# Editing a Minibinder Against a Tyrosine Phosphatase Domain

The target is a phosphotyrosine protein phosphatase I domain-containing protein from Elstera, and the binder is a 74-residue minibinder.

Target sequence: MLSSFVRWSAGVCLMDKIYNVLFLCSQNSARSIMAEALLNYWGKGRFKAYSAGSSPAGAVNPYAERLLQSLNMPVSTLRSKSWDEFAAEASPVMDFIFVVGDTLTADTLPTWPGQPMIANWEVDDPVGLAANGDDLAQVNAFRQAFRQLEHRVKIFSALRLDALTQMAMQARLSEIGLETV

Starting binder sequence: QSLSSRLKNVSEEDVNQGQRILERLRREHPDAEIGSDEFDEAVARGIREEGVRDPGRILRVLFVLLVLLIASSQ

This is the structural model for those sequences.
Amino acid sequence: MLSSFVRWSAGVCLMDKIYNVLFLCSQNSARSIMAEALLNYWGKGRFKAYSAGSSPAGAVNPYAERLLQSLNMPVSTLRSKSWDEFAAEASPVMDFIFVVGDTLTADTLPTWPGQPMIANWEVDDPVGLAANGDDLAQVNAFRQAFRQLEHRVKIFSALRLDALTQMAMQARLSEIGLETV
Amino acid sequence: QSLSSRLKNVSEEDVNQGQRILERLRREHPDAEIGSDEFDEAVARGIREEGVRDPGRILRVLFVLLVLLIASSQ
Repeated sequence: MLSSFVRWSAGVCLMDKIYNVLFLCSQNSARSIMAEALLNYWGKGRFKAYSAGSSPAGAVNPYAERLLQSLNMPVSTLRSKSWDEFAAEASPVMDFIFVVGDTLTADTLPTWPGQPMIANWEVDDPVGLAANGDDLAQVNAFRQAFRQLEHRVKIFSALRLDALTQMAMQARLSEIGLETV
Repeated sequence: QSLSSRLKNVSEEDVNQGQRILERLRREHPDAEIGSDEFDEAVARGIREEGVRDPGRILRVLFVLLVLLIASSQ
């Protein structure tokens, strides 16, 4: 597993940090659900993913659930929920927030604790793309959205953020010491 | 749509520094695999040469920009 190798390969004592990542769309039933499942899968041990919505549907979309189940990804912990749950004092503090729904923008989001980095990772709505389509059209639309999300998540989770941070900070501390002497 | 407009809670200077590091990486190390030692060394060198005060924040910016850049090329 690359994640275990990356943690110690920099030749320094790494302080392991698990980064909290929140995926948002309006209904929290499809895109943000699939993104949560994907990052928890590809980023296990380095990232903890969550999802939420501005106007939650209250249920995971059956096509998203069906796709995740077909790939043996856990679905029992996935839940459609309001983003207000992540503004609470006891909620996990987010390091990153990714807006994956195209009806939300980063500029219109409420303020969350911890000053997370917020970015638009929008993906087309698979429900809208397959509107009035048969079962196969909907399955294909969800596979397309899933693959787009998977591509981004795999790249993001492959980045060795902790190792790079330690390497860069050590170099900077050495430079400061030389300059202040 | 500029890459900087797609981020919030990040100063424009941090975005500019991240973009410069990315542009140099792509020019000088076009074949470096993400997650490889070559990639990491090139990124760390870019951080050092930019005089970055907070490497952790710039690395987060750089990584988000990298994903956005790849996504936009599809």

All of the structures here are modelled, and every gain or loss in binding is a computer's estimate from those models, not a laboratory measurement.

The binder meets the target along two stretches. One is a strand-and-loop region, with the target's Phe96, Phe98, Met117, Ile118, Asn120 and Trp121. The other is a mostly helical surface, with Ile155, Phe156, Leu159, Leu164, Met167 and Ala168. Much of this is greasy, but Arg160 and Glu175 add charge. In the starting binder, a loop near the front (Arg6 to Val10) runs beside the target's strand, helix 2 offers Asp37 and Asp40 to Arg160, and helix 3 lays a mostly hydrophobic face across the middle.

Each candidate below is compared with the parent sequence, meaning the best design so far.

## 1. F39E and V67L

Does combining F39E with V67L improve the binder's affinity for the target? No, predicted affinity drops by a large margin, and the parent sequence stays as it was. Phe39, on helix 2, packs against the target's Leu159. Val67, on helix 3, nestles among Trp121, Arg152, Ile155 and Phe156. With both edits in place, the model no longer finds a binding arrangement it trusts, so there are no new contacts to read. One edit puts a negative charge where a greasy ring sat, which may hurt, but the pair can't be separated.

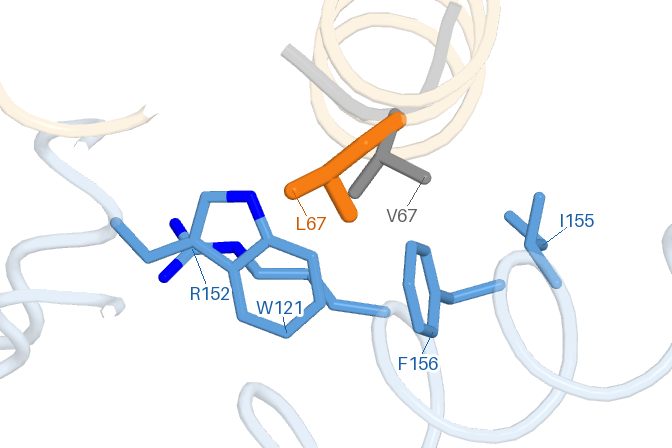
V67L in orange over the old valine in gray, laid onto the earlier design's pose, with the target's Trp121, Arg152, Ile155 and Phe156 in blue. In every panel, a dashed line is a polar contact in that particular model; the text follows the consensus of the predictions, so the two can differ.

## 2. V64F and V67Y

Is the candidate with V64F and V67Y a stronger or weaker binder than the parent sequence? It is predicted to be far weaker, so neither edit is kept. Both valines sit on helix 3. Val64 packs against the target's Phe96, Phe98 and Met117, while Val67 touches Trp121, Arg152, Ile155 and Phe156. Again the model offers no dependable pose. Both edits replace a small side chain with a large aromatic one, so crowding is a reasonable inference, though either could be responsible.

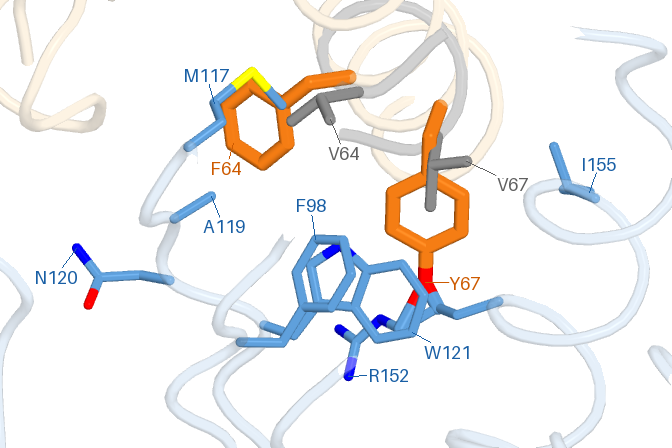
V67Y and V64F beside the target's Phe98, Met117, Ala119, Asn120, Trp121, Arg152 and Ile155.

## 3. E13S and V67Q

Would swapping the parent sequence for the E13S and V67Q candidate improve our hit? No, it is a large predicted setback, and the parent sequence is unchanged. Glu13, on helix 1, makes no lasting contact with the target, whereas Val67 has its four neighbors around Trp121 and Ile155. The candidate's placement on the target can't be trusted. Suspicion leans toward V67Q, which brings a longer, polar side chain to a largely hydrophobic spot, but the edits were not tested apart.

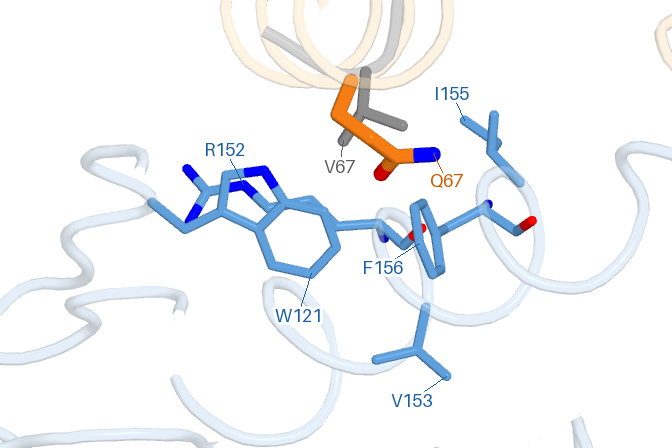
V67Q laid onto the earlier design's pose, near the target's Trp121, Arg152, Val153, Ile155 and Phe156.

## 4. E41D and R60K

What is the effect of E41D and R60K on affinity? None to speak of, by the model's estimate, and the parent sequence stays. Arg60, on helix 3, forms a salt bridge with the target's Asp95 and packs against Tyr19, Phe96, Met117 and Leu161, though it also lies near the like-charged Lys17. Lys60 keeps the packing on Phe96, Met117 and Leu161 but loses the salt bridge and Tyr19. On helix 2, Glu41 only grazes Met167, and Asp41 makes no steady contact. Nearby, the binder's Ala44 lets go of Met167. The packing that Lys60 retains may be why the losses cost so little.

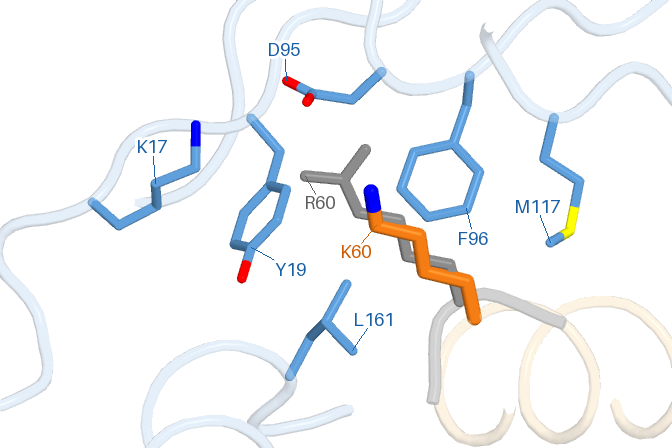
R60K beside the target's Lys17, Tyr19, Asp95, Phe96, Met117 and Leu161.

## 5. K8R and I70L

What do K8R and I70L do to the strength of the complex? Together they are predicted to strengthen it, so both are carried forward. Residue 8, in the front loop, packs against the target's Ala106 and Ile118 and pairs with Ile118 backbone to backbone. Arginine keeps all of that, along with the positive charge. On helix 3, Ile70 touches His151 and Ile155, while Leu70 holds only Ile155. Nothing in these contacts explains the gain, and it can't be assigned to either edit.

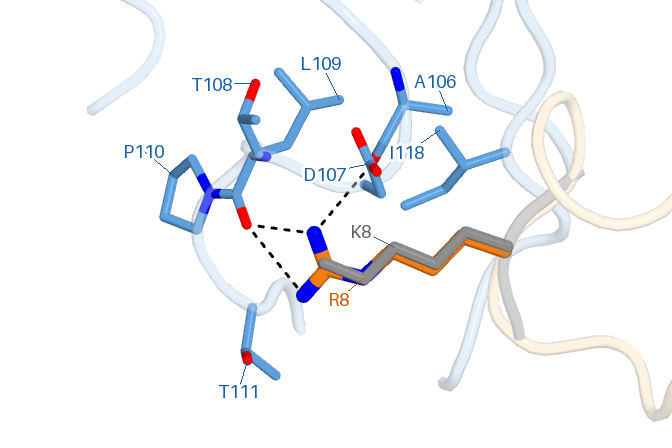
K8R beside the target's Ala106, Asp107, Thr108, Leu109, Pro110, Thr111 and Ile118.

## 6. F63D and L68R

Do F63D and L68R improve affinity for the target? No, the model expects a steep drop, and the parent sequence keeps its K8R and I70L edits only. Phe63 packs on helix 3 against the target's Leu159, Leu161 and Leu164, and Leu68 packs against Trp121. No credible pose survives the double edit. Both edits place a charge where a hydrophobic side chain met hydrophobic neighbors, a likely source of trouble, although their shares are unknown.

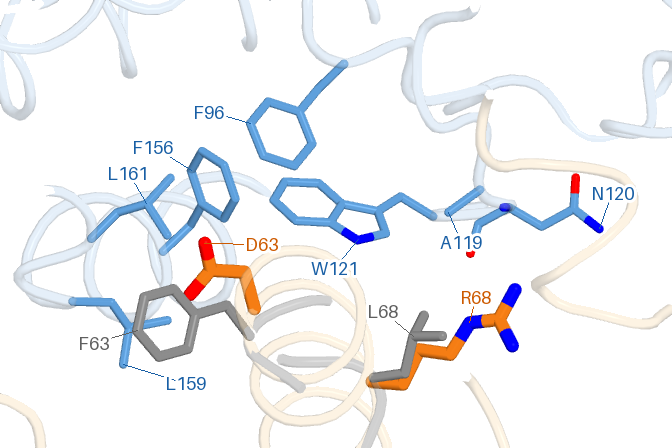
F63D and L68R laid onto the earlier design's pose, near the target's Phe96, Ala119, Asn120, Trp121, Phe156, Leu159 and Leu161.

## 7. V64M and L70F

Is the V64M and L70F candidate stronger or weaker than the parent sequence? Far weaker, according to the prediction, and it is set aside. This time the contacts can be read. Met64 keeps Val64's hold on the target's Phe96, Phe98 and Met117 and adds Ile118 and Ala119. Phe70 still packs on Ile155. Around them, the binder's Phe63 trades Leu164 for Phe96 and Phe156, and Val67 loses Ile155. The larger side chains may be pushing their neighbors about, but the contacts alone don't account for so big a fall.

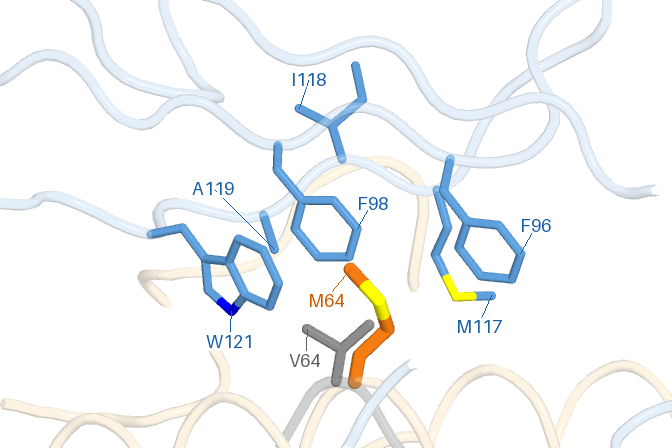
V64M beside the target's Phe96, Phe98, Met117, Ile118, Ala119 and Trp121.

## 8. F63R and L68Q

Would the F63R and L68Q candidate be a better hit than the parent sequence? No, it is predicted to be a severe setback, and the edits are dropped. Phe63 starts out against the target's Leu159, Leu161 and Leu164, with Leu68 against Trp121. Once edited, the binder has no reliable placement. Arginine is charged and glutamine polar, and both replace greasy side chains at a greasy surface, which plausibly weakens the fit, but the two edits arrive together.

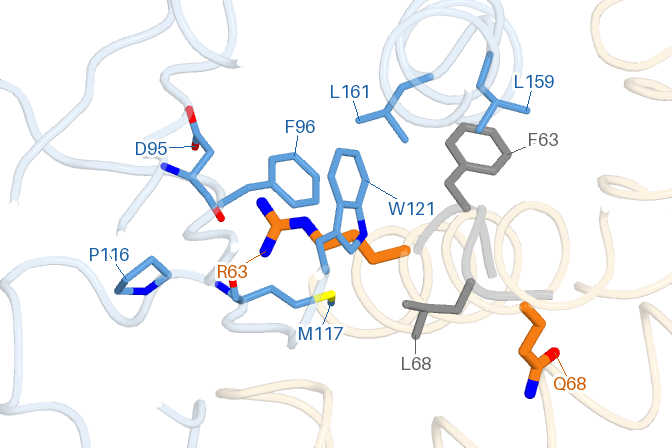
F63R and L68Q laid onto the earlier design's pose, near the target's Asp95, Phe96, Pro116, Met117, Trp121, Leu159 and Leu161.

## 9. R6F, D37E and L66P

How do R6F, D37E and L66P affect the binder's affinity? The model predicts a large decrease, and the parent sequence stands. Arg6, in the front loop, hydrogen-bonds with the target's Asn120 and forms a salt bridge with Glu122. Asp37, on helix 2, forms a salt bridge with Arg160. Leu66, on helix 3, only brushes Leu159. The model can't place the edited binder with confidence. Proline commonly disrupts helices, so L66P is a plausible culprit, but losing Arg6's charge could matter too.

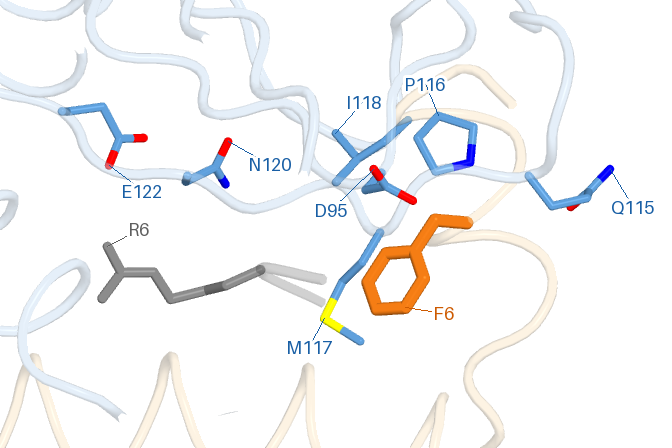
R6F laid onto the earlier design's pose, near the target's Asp95, Gln115, Pro116, Met117, Ile118, Asn120 and Glu122.

## 10. F39Y and F63H

What do F39Y and F63H do to the strength of the complex? They are predicted to weaken it, and neither is kept. Tyr39 packs on the target's Leu159 just as Phe39 did. His63 gains hydrogen bonds to the backbone of Phe156 and Leu159 and packs on both, as well as on Leu161, but gives up Leu164. Elsewhere, the binder's Arg6 loses its side-chain hydrogen bond to Asn120's backbone, and Arg8 loses Ala106. A more polar ring at position 63 may suit this leucine-rich patch less well, even with new hydrogen bonds.

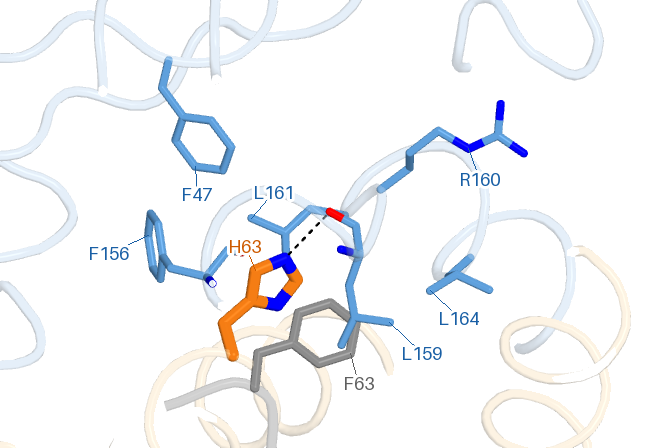
F63H beside the target's Phe47, Phe156, Leu159, Arg160, Leu161 and Leu164.

## 11. F63Y and V67F

Does the pairing of F63Y and V67F raise affinity for the target? No, predicted affinity falls sharply, and the parent sequence remains. Phe63 begins against the target's Leu159, Leu161 and Leu164, and Val67 among Trp121, Arg152, Ile155 and Phe156. The model can't settle on a convincing pose for the pair. Each edit adds bulk, most of all the change from valine to phenylalanine, so poor fit is a fair guess, with the blame undivided.

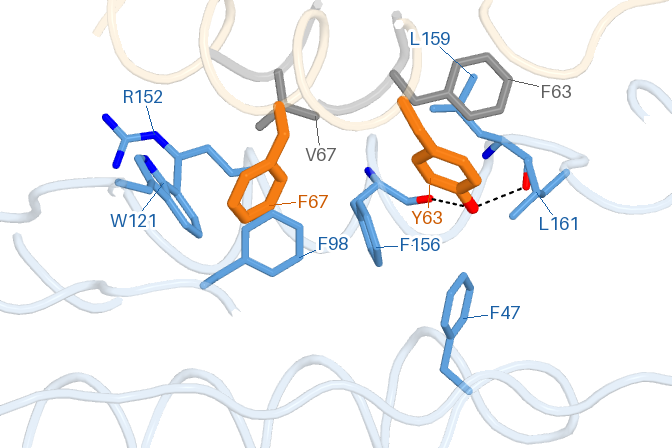
F63Y and V67F beside the target's Phe47, Phe98, Trp121, Arg152, Phe156, Leu159 and Leu161.

## 12. R8F, F63L and L68Y

Is the candidate with R8F, F63L and L68Y stronger or weaker than the parent sequence? Much stronger, the model predicts, and all three edits join the parent sequence. Phe8 keeps the backbone pairing with the target's Ile118 and packs on Thr105, Ala106, Leu109 and Ile118, a wider contact than Arg8 had. Leu63 leaves the Leu159, Leu161 and Leu164 cluster for Phe98 and Met117. Tyr68 has no steady contact, where Leu68 had Trp121.

The whole binder also shifts. Asp40 and Glu41 now reach Met167 and Ala44 reaches Ala168, while Arg6 loses its side-chain hydrogen bond to Asn120, Val10 loses Met117 and Pro55 loses Ala168. An uncharged aromatic at position 8 plausibly suits its hydrophobic neighbors, but the gain belongs to the set.

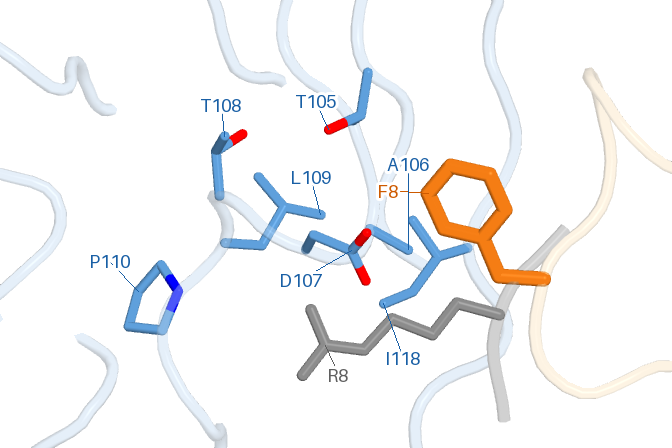
R8F beside the target's Thr105, Ala106, Asp107, Thr108, Leu109, Pro110 and Ile118.

## 13. L63F and L70I

Would replacing the parent sequence with the L63F and L70I candidate help? No, it is a predicted setback, so Leu63 and Leu70 stay. Phe63 returns to the target's Leu159, Leu161 and Leu164, leaving Phe98 and Met117. Ile70 keeps Ile155 but loses Trp121 and Arg152. The pose shifts again: Asp40 and Glu41 lose Met167 and Ala44 loses Ala168, while Leu7 and Val10 gain Met117 and Phe8 gains Asn120. The larger ring at position 63 may favor the earlier, less favorable placement, though L70I came with it.

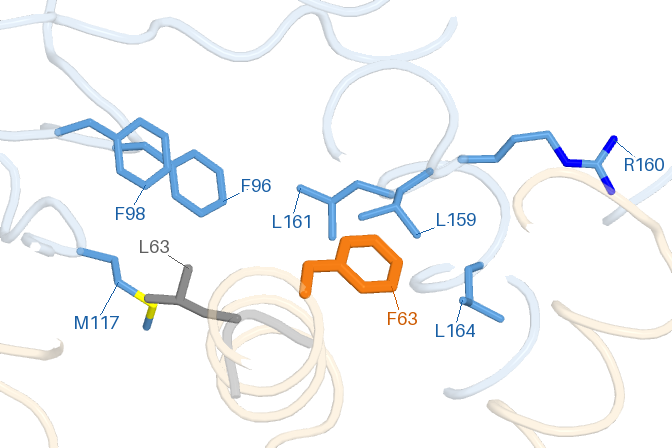
L63F beside the target's Phe96, Phe98, Met117, Leu159, Arg160, Leu161 and Leu164.

## 14. E41L, R45Y and L69Y

What is the effect of E41L, R45Y and L69Y on affinity? No discernible change is predicted, and the parent sequence is retained. On helix 2, Leu41 merely skims the target's Met167 and Ile176, where Glu41 packed on Met167, and residue 45 has no steady contact before or after. On helix 3, Tyr69 gains Ile155. The binder's Ile34 also gains Ile155, and Arg48 moves its side-chain hydrogen bonding from Met167's backbone to that of Gln170 and Ala171, losing Arg172. Ala44 loses Ala168. The gains and losses seem to offset one another.

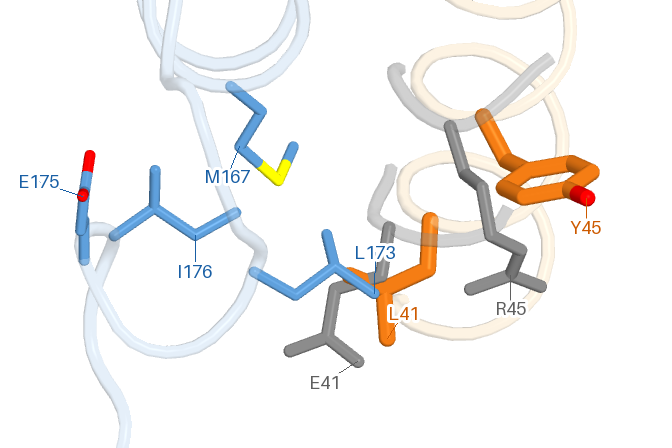
E41L and R45Y beside the target's Met167, Leu173, Glu175 and Ile176.

## 15. N9Y and I58W

What do N9Y and I58W do to the strength of the complex? They are predicted to weaken it greatly, and both are discarded. Asn9's side chain hydrogen-bonds to the backbone of the target's Pro116, while Tyr9 just skims Pro116 and Ile118. On helix 3, Ile58 packs on Thr165 and Ala168, and Trp58 keeps only Ala168. Ala44 and Ile47 both lose Ala168, and Arg48 loses its hydrogen bond to Met167's backbone. New contacts from Asp40 to Arg160, Arg53 to Arg172 and Leu63 to Phe96 don't compensate. Tryptophan's bulk may be disturbing the helix 2 contacts, but the lost Asn9 bond could count as well.

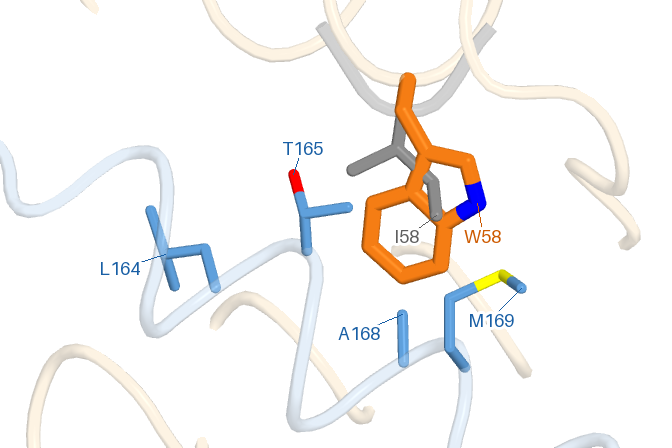
I58W beside the target's Leu164, Thr165, Ala168 and Met169.

## 16. L66A and L70I

Do L66A and L70I together improve affinity? Yes, the model predicts an improvement, and both edits are carried forward. Leu66 packs on the target's Ile155, Phe156 and Leu159, while Ala66 only skims them. Ile70 keeps all of Leu70's contacts with Trp121, Arg152 and Ile155, and Leu63 gains Phe96. It is a gain despite less packing at position 66, so the smaller alanine may relieve crowding there. The two edits were not separated.

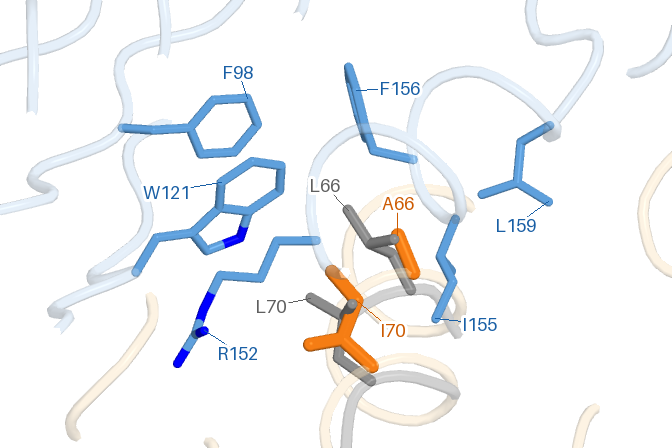
L70I and L66A beside the target's Phe98, Trp121, Arg152, Ile155, Phe156 and Leu159.

## 17. A66V, L69H and I70V

Is the candidate with A66V, L69H and I70V stronger or weaker than the parent sequence? Weaker, by prediction, so Ala66, Leu69 and Ile70 remain. Val66 packs more fully on the target's Phe156 and Leu159. His69 retains a light touch on Ile155 but not on Leu159. Val70 holds Arg152 and Ile155 but loses Trp121, and Ile58 loses Ala168. The shorter side chain at position 70 may explain part of the loss, though three edits share it.

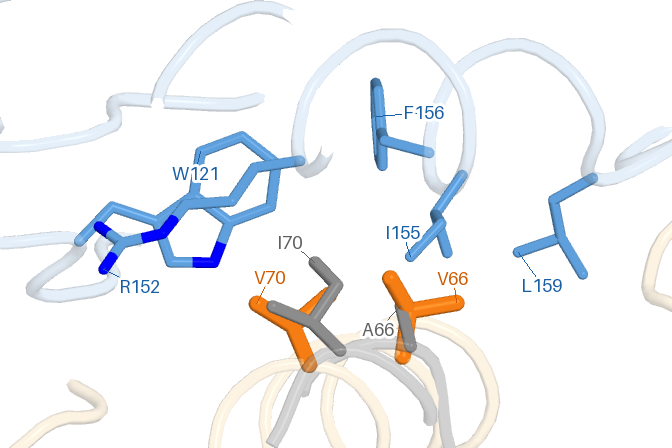
I70V and A66V beside the target's Trp121, Arg152, Ile155, Phe156 and Leu159.

## The best design

The best design is the candidate from section 16. It differs from the starting binder by K8F, F63L, L66A and L68Y, with position 70 back to its original isoleucine, and it is predicted to bind far more strongly than the start.

Best binder sequence: QSLSSRLFNVSEEDVNQGQRILERLRREHPDAEIGSDEFDEAVARGIREEGVRDPGRILRVLLVLAVYLIASSQ

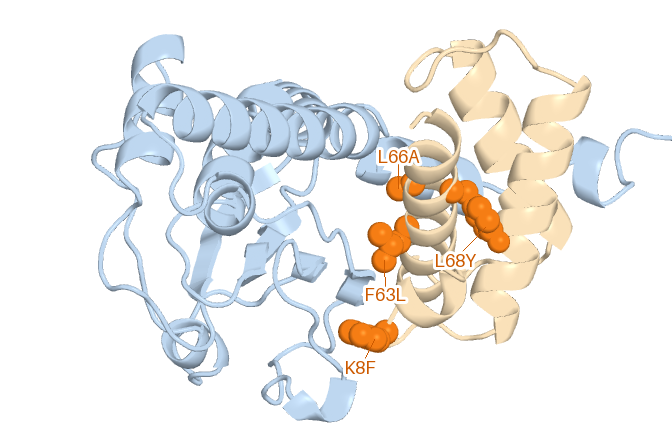
The whole final complex, with the target in pale blue, the binder in pale orange and the side chains that differ from the start as orange spheres.

## What this target wants from a binder

The predictions favor a hydrophobic helix 3 with carefully sized side chains. Position 63 looks best as leucine, against the target's Phe96, Phe98 and Met117. Candidates with aspartate, arginine, histidine or tyrosine there all scored worse than their parents, and so did the return to phenylalanine, always with another edit alongside. Position 70 suits isoleucine or leucine near Trp121, Arg152 and Ile155, while candidates with phenylalanine or valine lost ground. Position 66 seems to prefer a small alanine, and proline is best avoided in this helix.

Valine is the cautious choice at positions 64 and 67, since every candidate with a larger side chain at either one fell far behind. Position 68 is less clear: arginine and glutamine appeared in losing candidates, tyrosine in a winning one.

In the front loop, phenylalanine at position 8 suits the surface around Ala106 and Ile118, and Asn9 is worth keeping for its hydrogen bond to Pro116's backbone. On helix 2, Asp37 and Asp40 answer Arg160's positive charge, and Arg48 answers Glu175's negative one. Position 41 looks forgiving, as candidates with aspartate or leucine there held steady.

Above all, the predictions advise against putting charge into the greasy center or bulk where a small side chain already fits. Because the edits were always made in groups, these are leanings to test one position at a time.